User: The target is a BolA-like protein from Apicomplexa: MVRAVVEEKIRSALSPTILKLIDKSGGCGAAFDAVIVSSLFEGKSLLDRHRLVNSALSEEMDKIHAFSMKCHTPKEWEEKNKNE

The starting minibinder is: GKYILEERSYTSKNGDELFAILVESEKNGKTYYFVFLDIELNGKKDGESKWRRFETLKEAYDTMDKAFELIKAAMDKGEPPFFLLSLFNQ

Co-folded model of the target and the binder:
């Protein structure tokens, strides 16, 4: 299924400490929202982080209609959760 | 192959950044168009990225143009632009 492949590719490329991946298309794998927390984002601009994720999913783009993401380092994620 | 047809960027007075890229993708006689939108808030602590696939150039361009202008206007007003990316998925 497309969701399982997307999850596997993100985990393989980014080794996230947190991955929240929601199929917004009722299980059809056509639309996703993602929250990705990875130490590999340290030192990278948000644009560079987004490009890294998109590169990891390049083979799946023809199968997906829409993809939305937020990309944080573990420090950013901890800071965000404690200050809210 | 994939070809970038248009790139747009905007930096608000507060230093927030908006990027948009329109890409044509042709594979096995089928053409799709992708619009990528990226928002970076000043200080690079928070942001969001969305992309969407379209079947026609007109639909992709019109959607990108509308979303870009709405997000730009929100940034100019000091409003949080993240909810405006939801309009991109309509």
């Amino acid at each position: 299924m497309v969701r399982a492949v997307v999850e596997e590719k993100i985990r393989s490329a980014l080794s996230p400490t947190i991955l929240k991946l929601i199929d917004k298309s009722g299980g059809c794998g056509a639309a996703f929202d993602a929250v990705i927390v990875s130490s590999l984002f340290e030192g990278k601009s948000l644009l560079d982080r987004h490009r890294l994720v998109n590169s990891a999913l390049s083979e799946e783009m023809d199968k997906i209609h829409a993809f939305s993401m937020k990309c944080h380092t573990p420090k950013e994620w901890e800071e965000k959760n404690k200050n809210e | 192959g994939k070809y970038i047809l248009e790139e747009r960027s905007y930096t608000s007075k507060n230093g927030d950044e908006l990027f948009a890229i329109l890409v044509e993708s042709e594979k096995n006689g089928k053409t799709y168009y992708f619009v990528f939108l990226d928002i970076e808030l000043n200080g690079k602590k928070d942001g969001e990225s969305k992309w969407r696939r379209f079947e026609t150039l007109k639909e992709a361009y019109d959607t990108m143009d509308k979303a870009f202008e709405l997000i730009k206007a929100a940034m100019d007003k000091g409003e949080p632009p993240f909810f405006l990316l939801s309009l991109f998925n309509q």

All structures and binding effects here are model predictions, not experimental findings.

In the first trial, binder D38 packs against target L47 and H50 and hydrogen-bonds to H50, while binder K45 grazes target H72 and E76. Predict the outcome of D38N with K45P on complex formation.

Model: Complex formation is predicted to be disfavoured, so the starting design remains the reference, on which swaps are made and judged. N38 keeps only the hydrogen bond, and P45 rests against target R49 and E76. Either swap could be responsible.

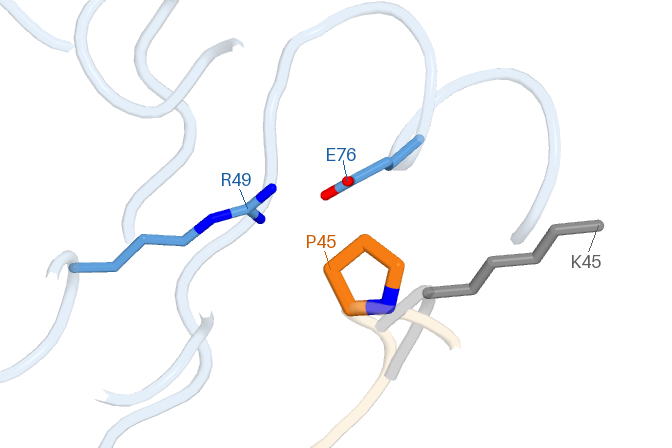
K45P beside target R49 and E76, with the old side chain gray, the new one orange and target residues blue. Dashes in these pictures mark polar contacts in a single prediction; the description keeps to bonds found in a majority of the models.

User: Binder E48 hydrogen-bonds to target S68 and lies against K70. What's the likely effect of E48K?

Model: Likely no real change in predicted binding, so the reference stays. K48 still touches target K70. The S68 bond disappears, as does binder D38's contact with target L47, suggesting neither is essential.

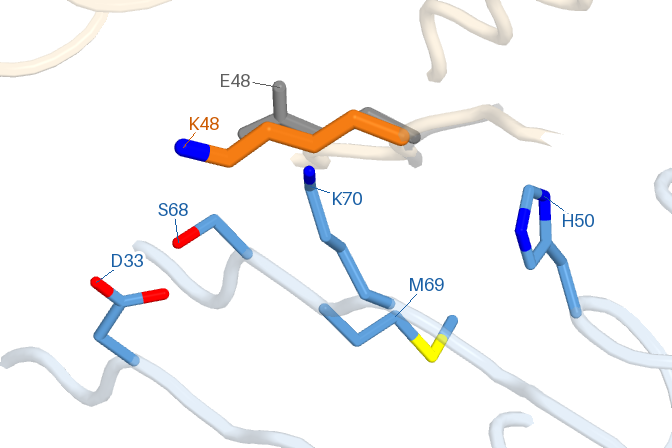
E48K among target D33, H50, S68, M69 and K70.

User: How does E48R, replacing that same partner of target S68 and K70, change affinity?

Model: It probably lowers it, by the predictions, so E48 stays. R48 brings its positive charge close to target K70, and binder F19 and D38 lose target L47, though binder S49 gains a hydrogen bond to target H50. Since lysine is tolerated, the placement of arginine's charge may be the problem.

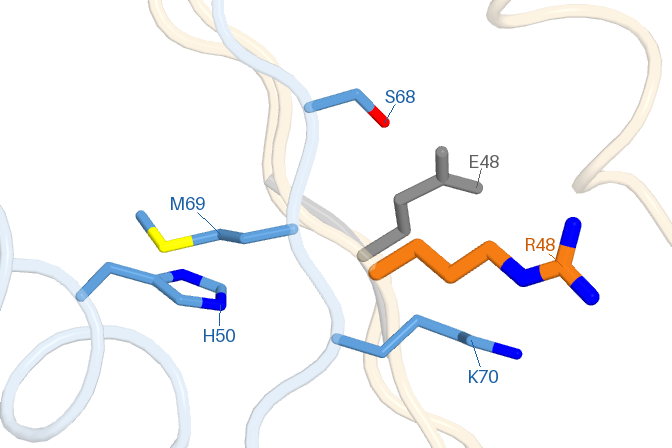
E48R near target H50, S68, M69 and K70.

User: Binder F34 touches target M61, and binder E40 touches target L46. After F34Y with E40A, does the binder bind more or less avidly?

Model: Apparently neither; modelled binding looks unchanged, and neither swap is kept. Both contacts persist, and Y34 adds hydrogen bonds to the target backbone at M61 and D62. These may merely replace bonds to water, or the swaps may offset each other.

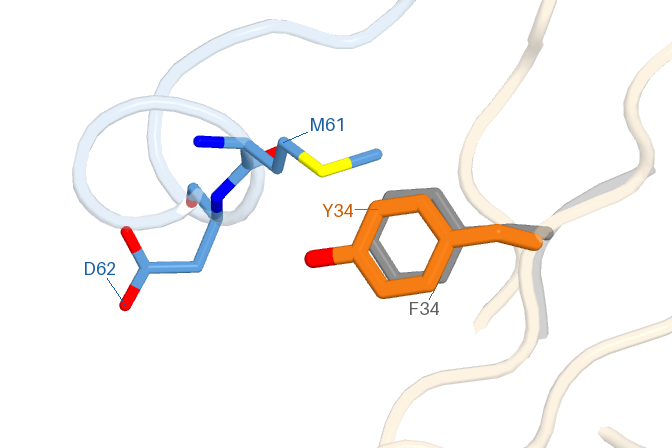
F34Y beside target M61 and D62.

User: Binder D38 contacts target L47 and H50. Binder S49 touches target H50 and M69, pairing backbones with M69. Predict the outcome of D38E with S49T.

Model: Complex formation is predicted to be disfavoured, and the reference holds. T49 keeps serine's contacts and binder R52 gains target A66, but E38 retains only target L47. The longer acid may fit H50 poorly, although its effect isn't isolated.

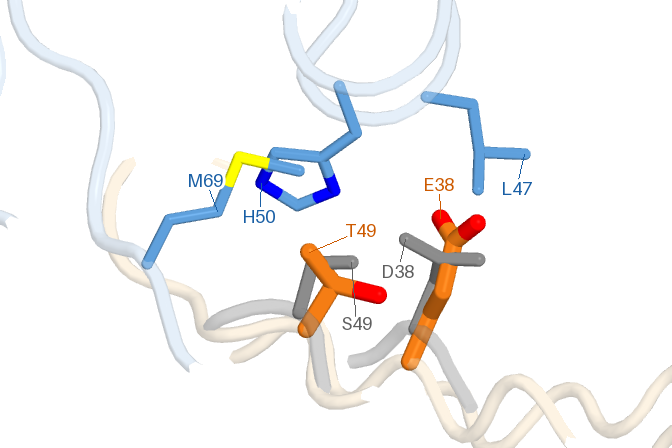
S49T and D38E with target L47, H50 and M69.

User: Binder F19 rests on target L47, and binder E40 on target L46. What's the likely effect of F19Y with E40I?

Model: Likely a gain in predicted binding, making this the new reference. Y19 and I40 touch the same leucines, and binder K50 gains a hydrogen bond to target S68. Isoleucine plausibly suits a hydrophobic patch better than charged glutamate does, but either swap could contribute.

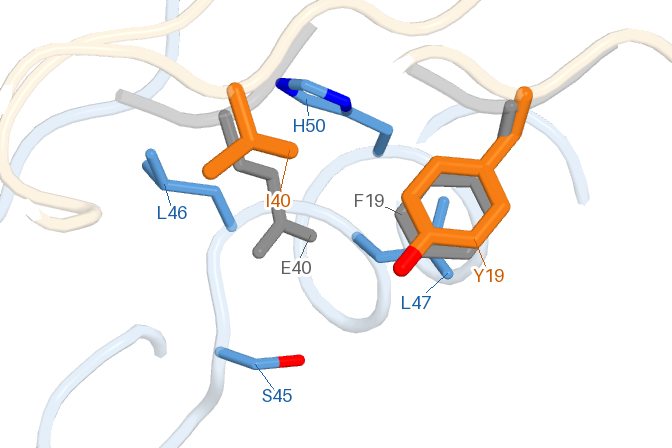
E40I and F19Y near target S45, L46, L47 and H50.

User: Binder S49 meets target H50 and M69. Binder W51 hydrogen-bonds to target N54, nestles against M61, I64 and F67, and pairs backbones with F67. How does S49A with W51F change affinity?

Model: It probably raises it, by the predictions, and both swaps join the reference. Packing and backbone pairing survive, while the N54 bond and binder E48's bond to target S68 go. Target K70 gains a salt bridge with binder D46 and a hydrogen bond from binder G47's backbone, and binder I40 reaches target L47. The smaller side chains may let the strand settle more snugly.

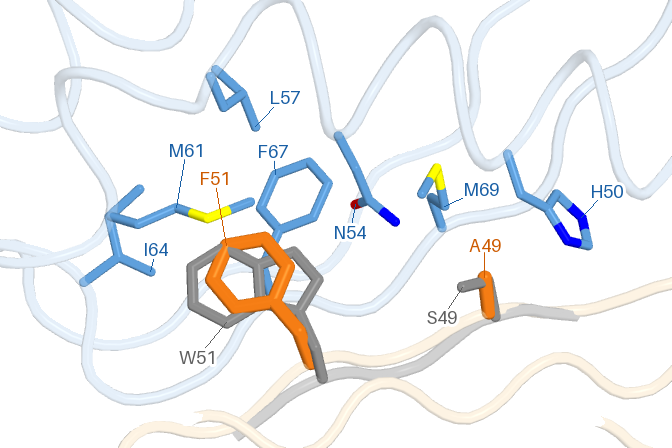
W51F and S49A among target H50, N54, M61, I64, F67 and M69.

User: Binder F88, in the second helix, has no stable target contact. After F88L, does the binder bind more or less avidly?

Model: More avidly, the predictions suggest, so L88 is carried forward. It makes no stable contact either, though binder E48 gains a salt bridge with target K70. The effect may be indirect; the contacts don't clearly explain it.

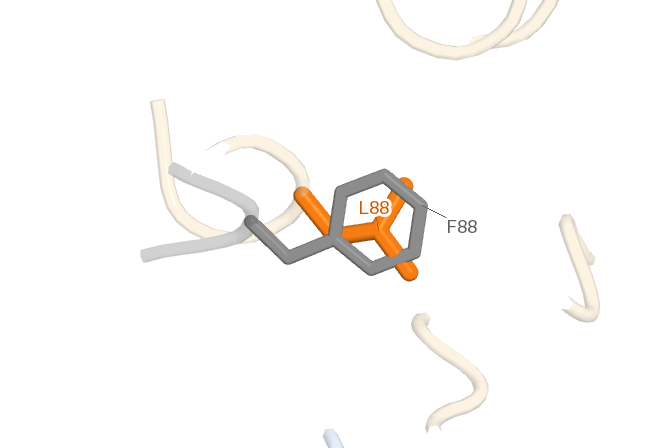
F88L, with no target residue close enough to draw.

User: Binder K2 hydrogen-bonds to target S58's backbone, and binder I40 touches target L46 and L47. Predict the outcome of K2Q with I40Y.

Model: Complex formation is predicted to be strongly disfavoured, so both are dropped. Q2 only brushes target R51 and M61, Y40 loses target L47, and binder E48's salt bridge breaks. New contacts elsewhere, including binder D46 with target K80, don't compensate. Tyrosine may be too bulky here, or losing the lysine may matter.

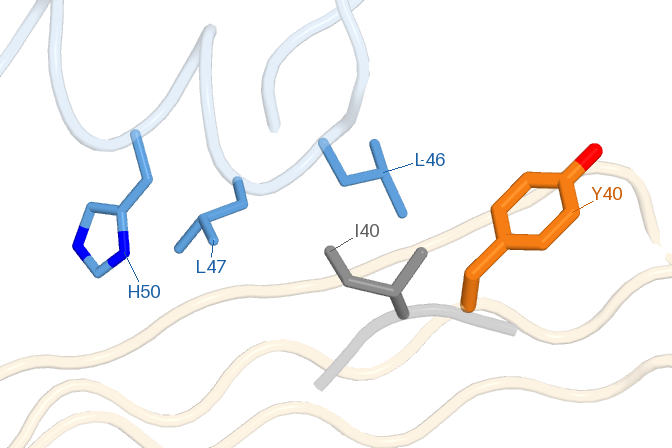
I40Y beside target L46, L47 and H50.

User: Binder D46, on the fourth strand, forms a salt bridge with target K70. What's the likely effect of D46A?

Model: Likely a large loss in predicted binding, so D46 stays. The variant cannot be placed reliably on the target, leaving its contacts unknown. Alanine removes the charge, suggesting that this salt bridge is an important anchor.

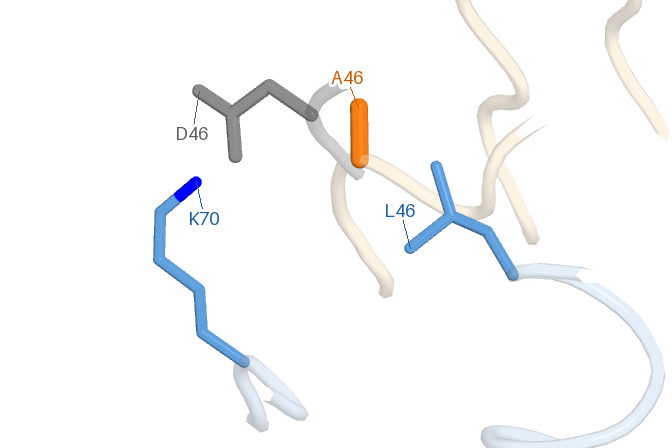
D46A laid onto the reference pose, near target L46 and K70.

User: Binder E48 packs and forms a salt bridge with target K70, which binder F82 only skims. How does E48I with F82D change affinity?

Model: It probably leaves computed affinity unchanged, and the reference stands. I48 still leans on target K70, D82 has no lasting contact, and binder G47 loses its hydrogen bond. The second salt bridge to K70 appears dispensable.

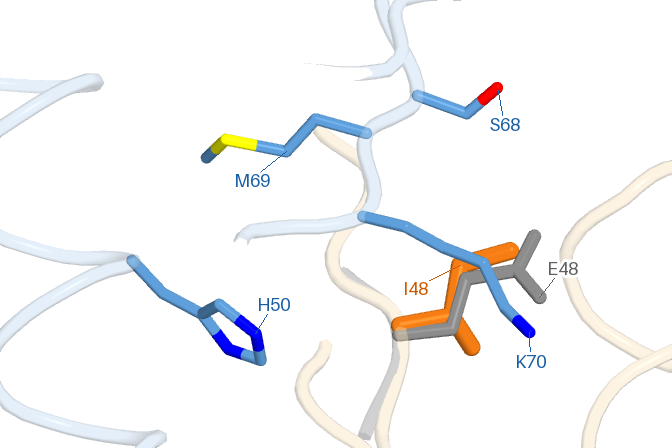
E48I near target H50, S68, M69 and K70.

User: Binder I21 grazes target R51, and binder E48 pairs with target K70. After I21T with E48A, is binding more or less avid?

Model: Apparently neither; predicted binding looks unchanged, so the reference remains. T21 has no steady partner, and A48 only brushes target H50, M69 and K70. Binder position 48 again seems to contribute little, despite sitting at the interface.

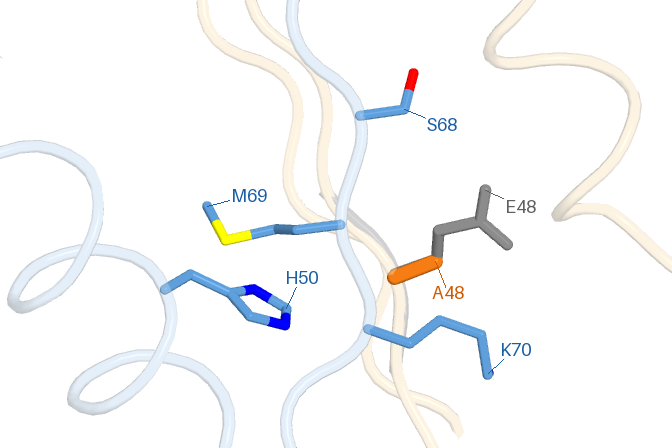
E48A beside target H50, S68, M69 and K70.

User: Binder K2 and R53 hydrogen-bond to the target backbone at S58 and D62, respectively. R53 also packs and pairs backbones with target H65. Predict the outcome of K2M with R53A.

Model: Complex formation is predicted to be disfavoured, and neither is kept. M2 makes no stable contact, and A53 retains only the backbone pairing. The lost side-chain contacts probably matter, though the two effects can't be separated.

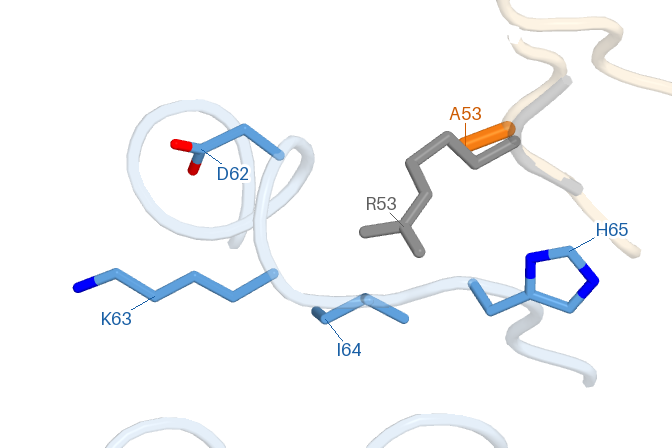
R53A near target D62, K63, I64 and H65.

User: What's the likely effect of R53K alone, at that same contact with target D62 and H65?

Model: Likely no real change in modelled binding, so R53 stays. K53 preserves arginine's contacts and adds packing against target D62. Either long, positive hydrogen-bond donor seems to serve.

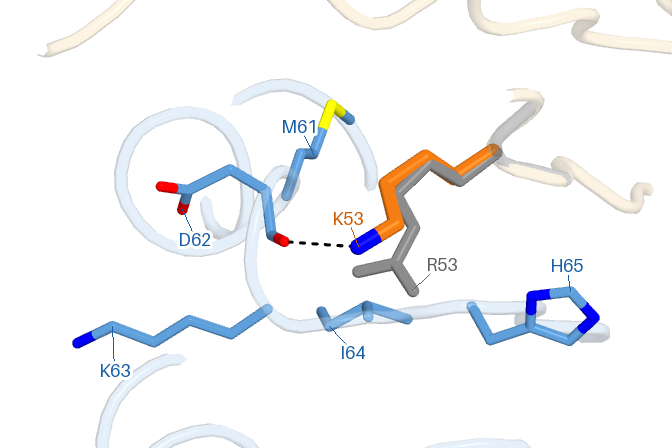
R53K alongside target M61 through H65.

User: Binder G47's backbone hydrogen-bonds to target K70, while binder R53 holds target D62 and H65. How does G47E with R53P change affinity?

Model: It is predicted to lower it sharply, and both are discarded. No dependable bound arrangement emerges. Proline lacks a backbone amide hydrogen and may disrupt strand pairing, while glutamate may not fit where glycine does.

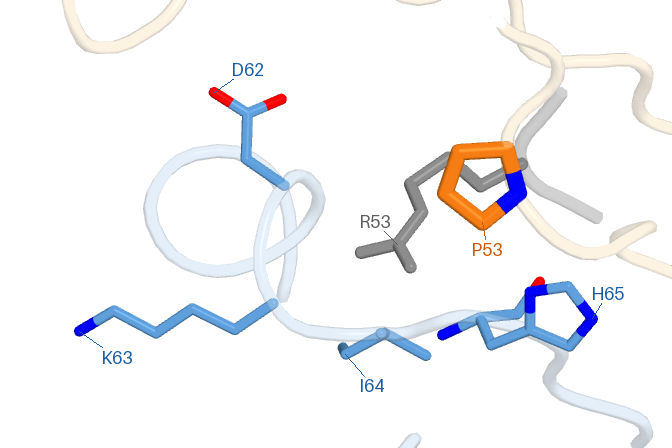
R53P laid onto the reference pose, beside target D62 through H65.

User: Binder Y19 touches target L47, and binder F36 lies against target N54 and M61. After Y19F with F36K, is binding more or less avid?

Model: Less avid, it seems from the predictions, so the reference holds. F19 keeps target L47, while K36 keeps target M61 but loses N54. A charge may suit this packed site poorly, though removing tyrosine's hydroxyl could also contribute.

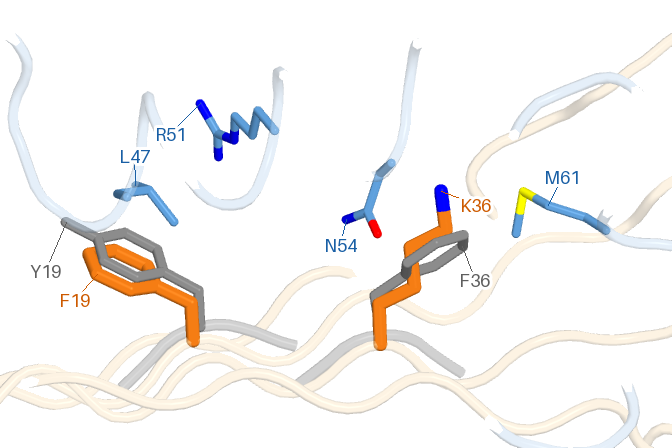
F36K and Y19F with target L47, R51, N54 and M61.

User: Binder K50 packs against target S68 and hydrogen-bonds to it. Predict the outcome of K50N.

Model: Complex formation is predicted to be disfavoured, so K50 stays. N50 hydrogen-bonds to target S68 and the F67 backbone but loses the packing. Binder K2's hydrogen bond, E48's salt bridge and R52's contact with target H65 also go. One extra bond apparently cannot offset this wider loosening.

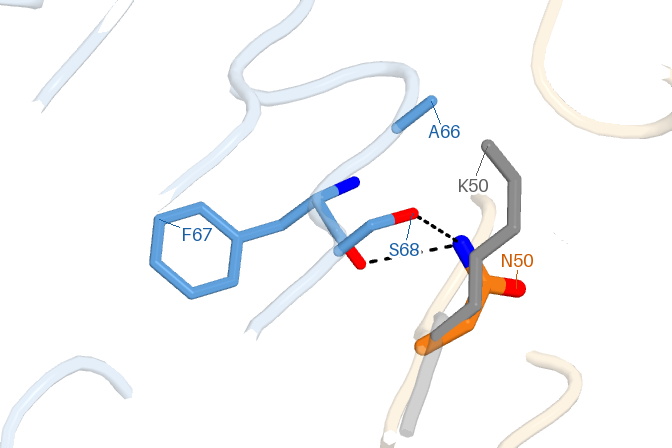
K50N beside target A66, F67 and S68.

User: Which design is best overall, and what does this target want?

Model: The best carries F19Y, E40I, S49A, W51F and F88L, and is predicted to bind far better than the start: GKYILEERSYTSKNGDELYAILVESEKNGKTYYFVFLDIILNGKKDGEAKFRRFETLKEAYDTMDKAFELIKAAMDKGEPPFFLLSLLNQ

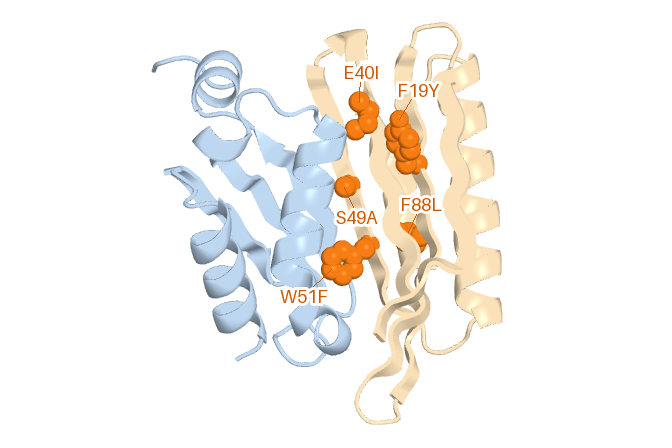
The final complex, with the target pale blue, the binder pale orange and changed side chains as orange spheres.

The predictions favor a binder strand whose positions 49, 51 and 53 pair backbones with target M69, F67 and H65. Along that strand, they favor an acid at 46 for target K70, small A49 together with aromatic F51, lysine at 50 for target S68, and arginine or lysine at 53. Position 48 is permissive, except for arginine among the residues tried.

On neighbouring strands, the favored design sets Y19 and I40 against the target's L46 and L47 patch, D38 against target H50, and aromatics at 34 and 36 against target M61. Binder K2 reaches target S58, and binder L88 seems to help indirectly.

The predictions argue most clearly against removing binder D46's acid, and also against K50N. From paired swaps only, they caution against replacing binder K2, D38 or G47, and against tyrosine at 40, lysine at 36, and alanine or proline at 53.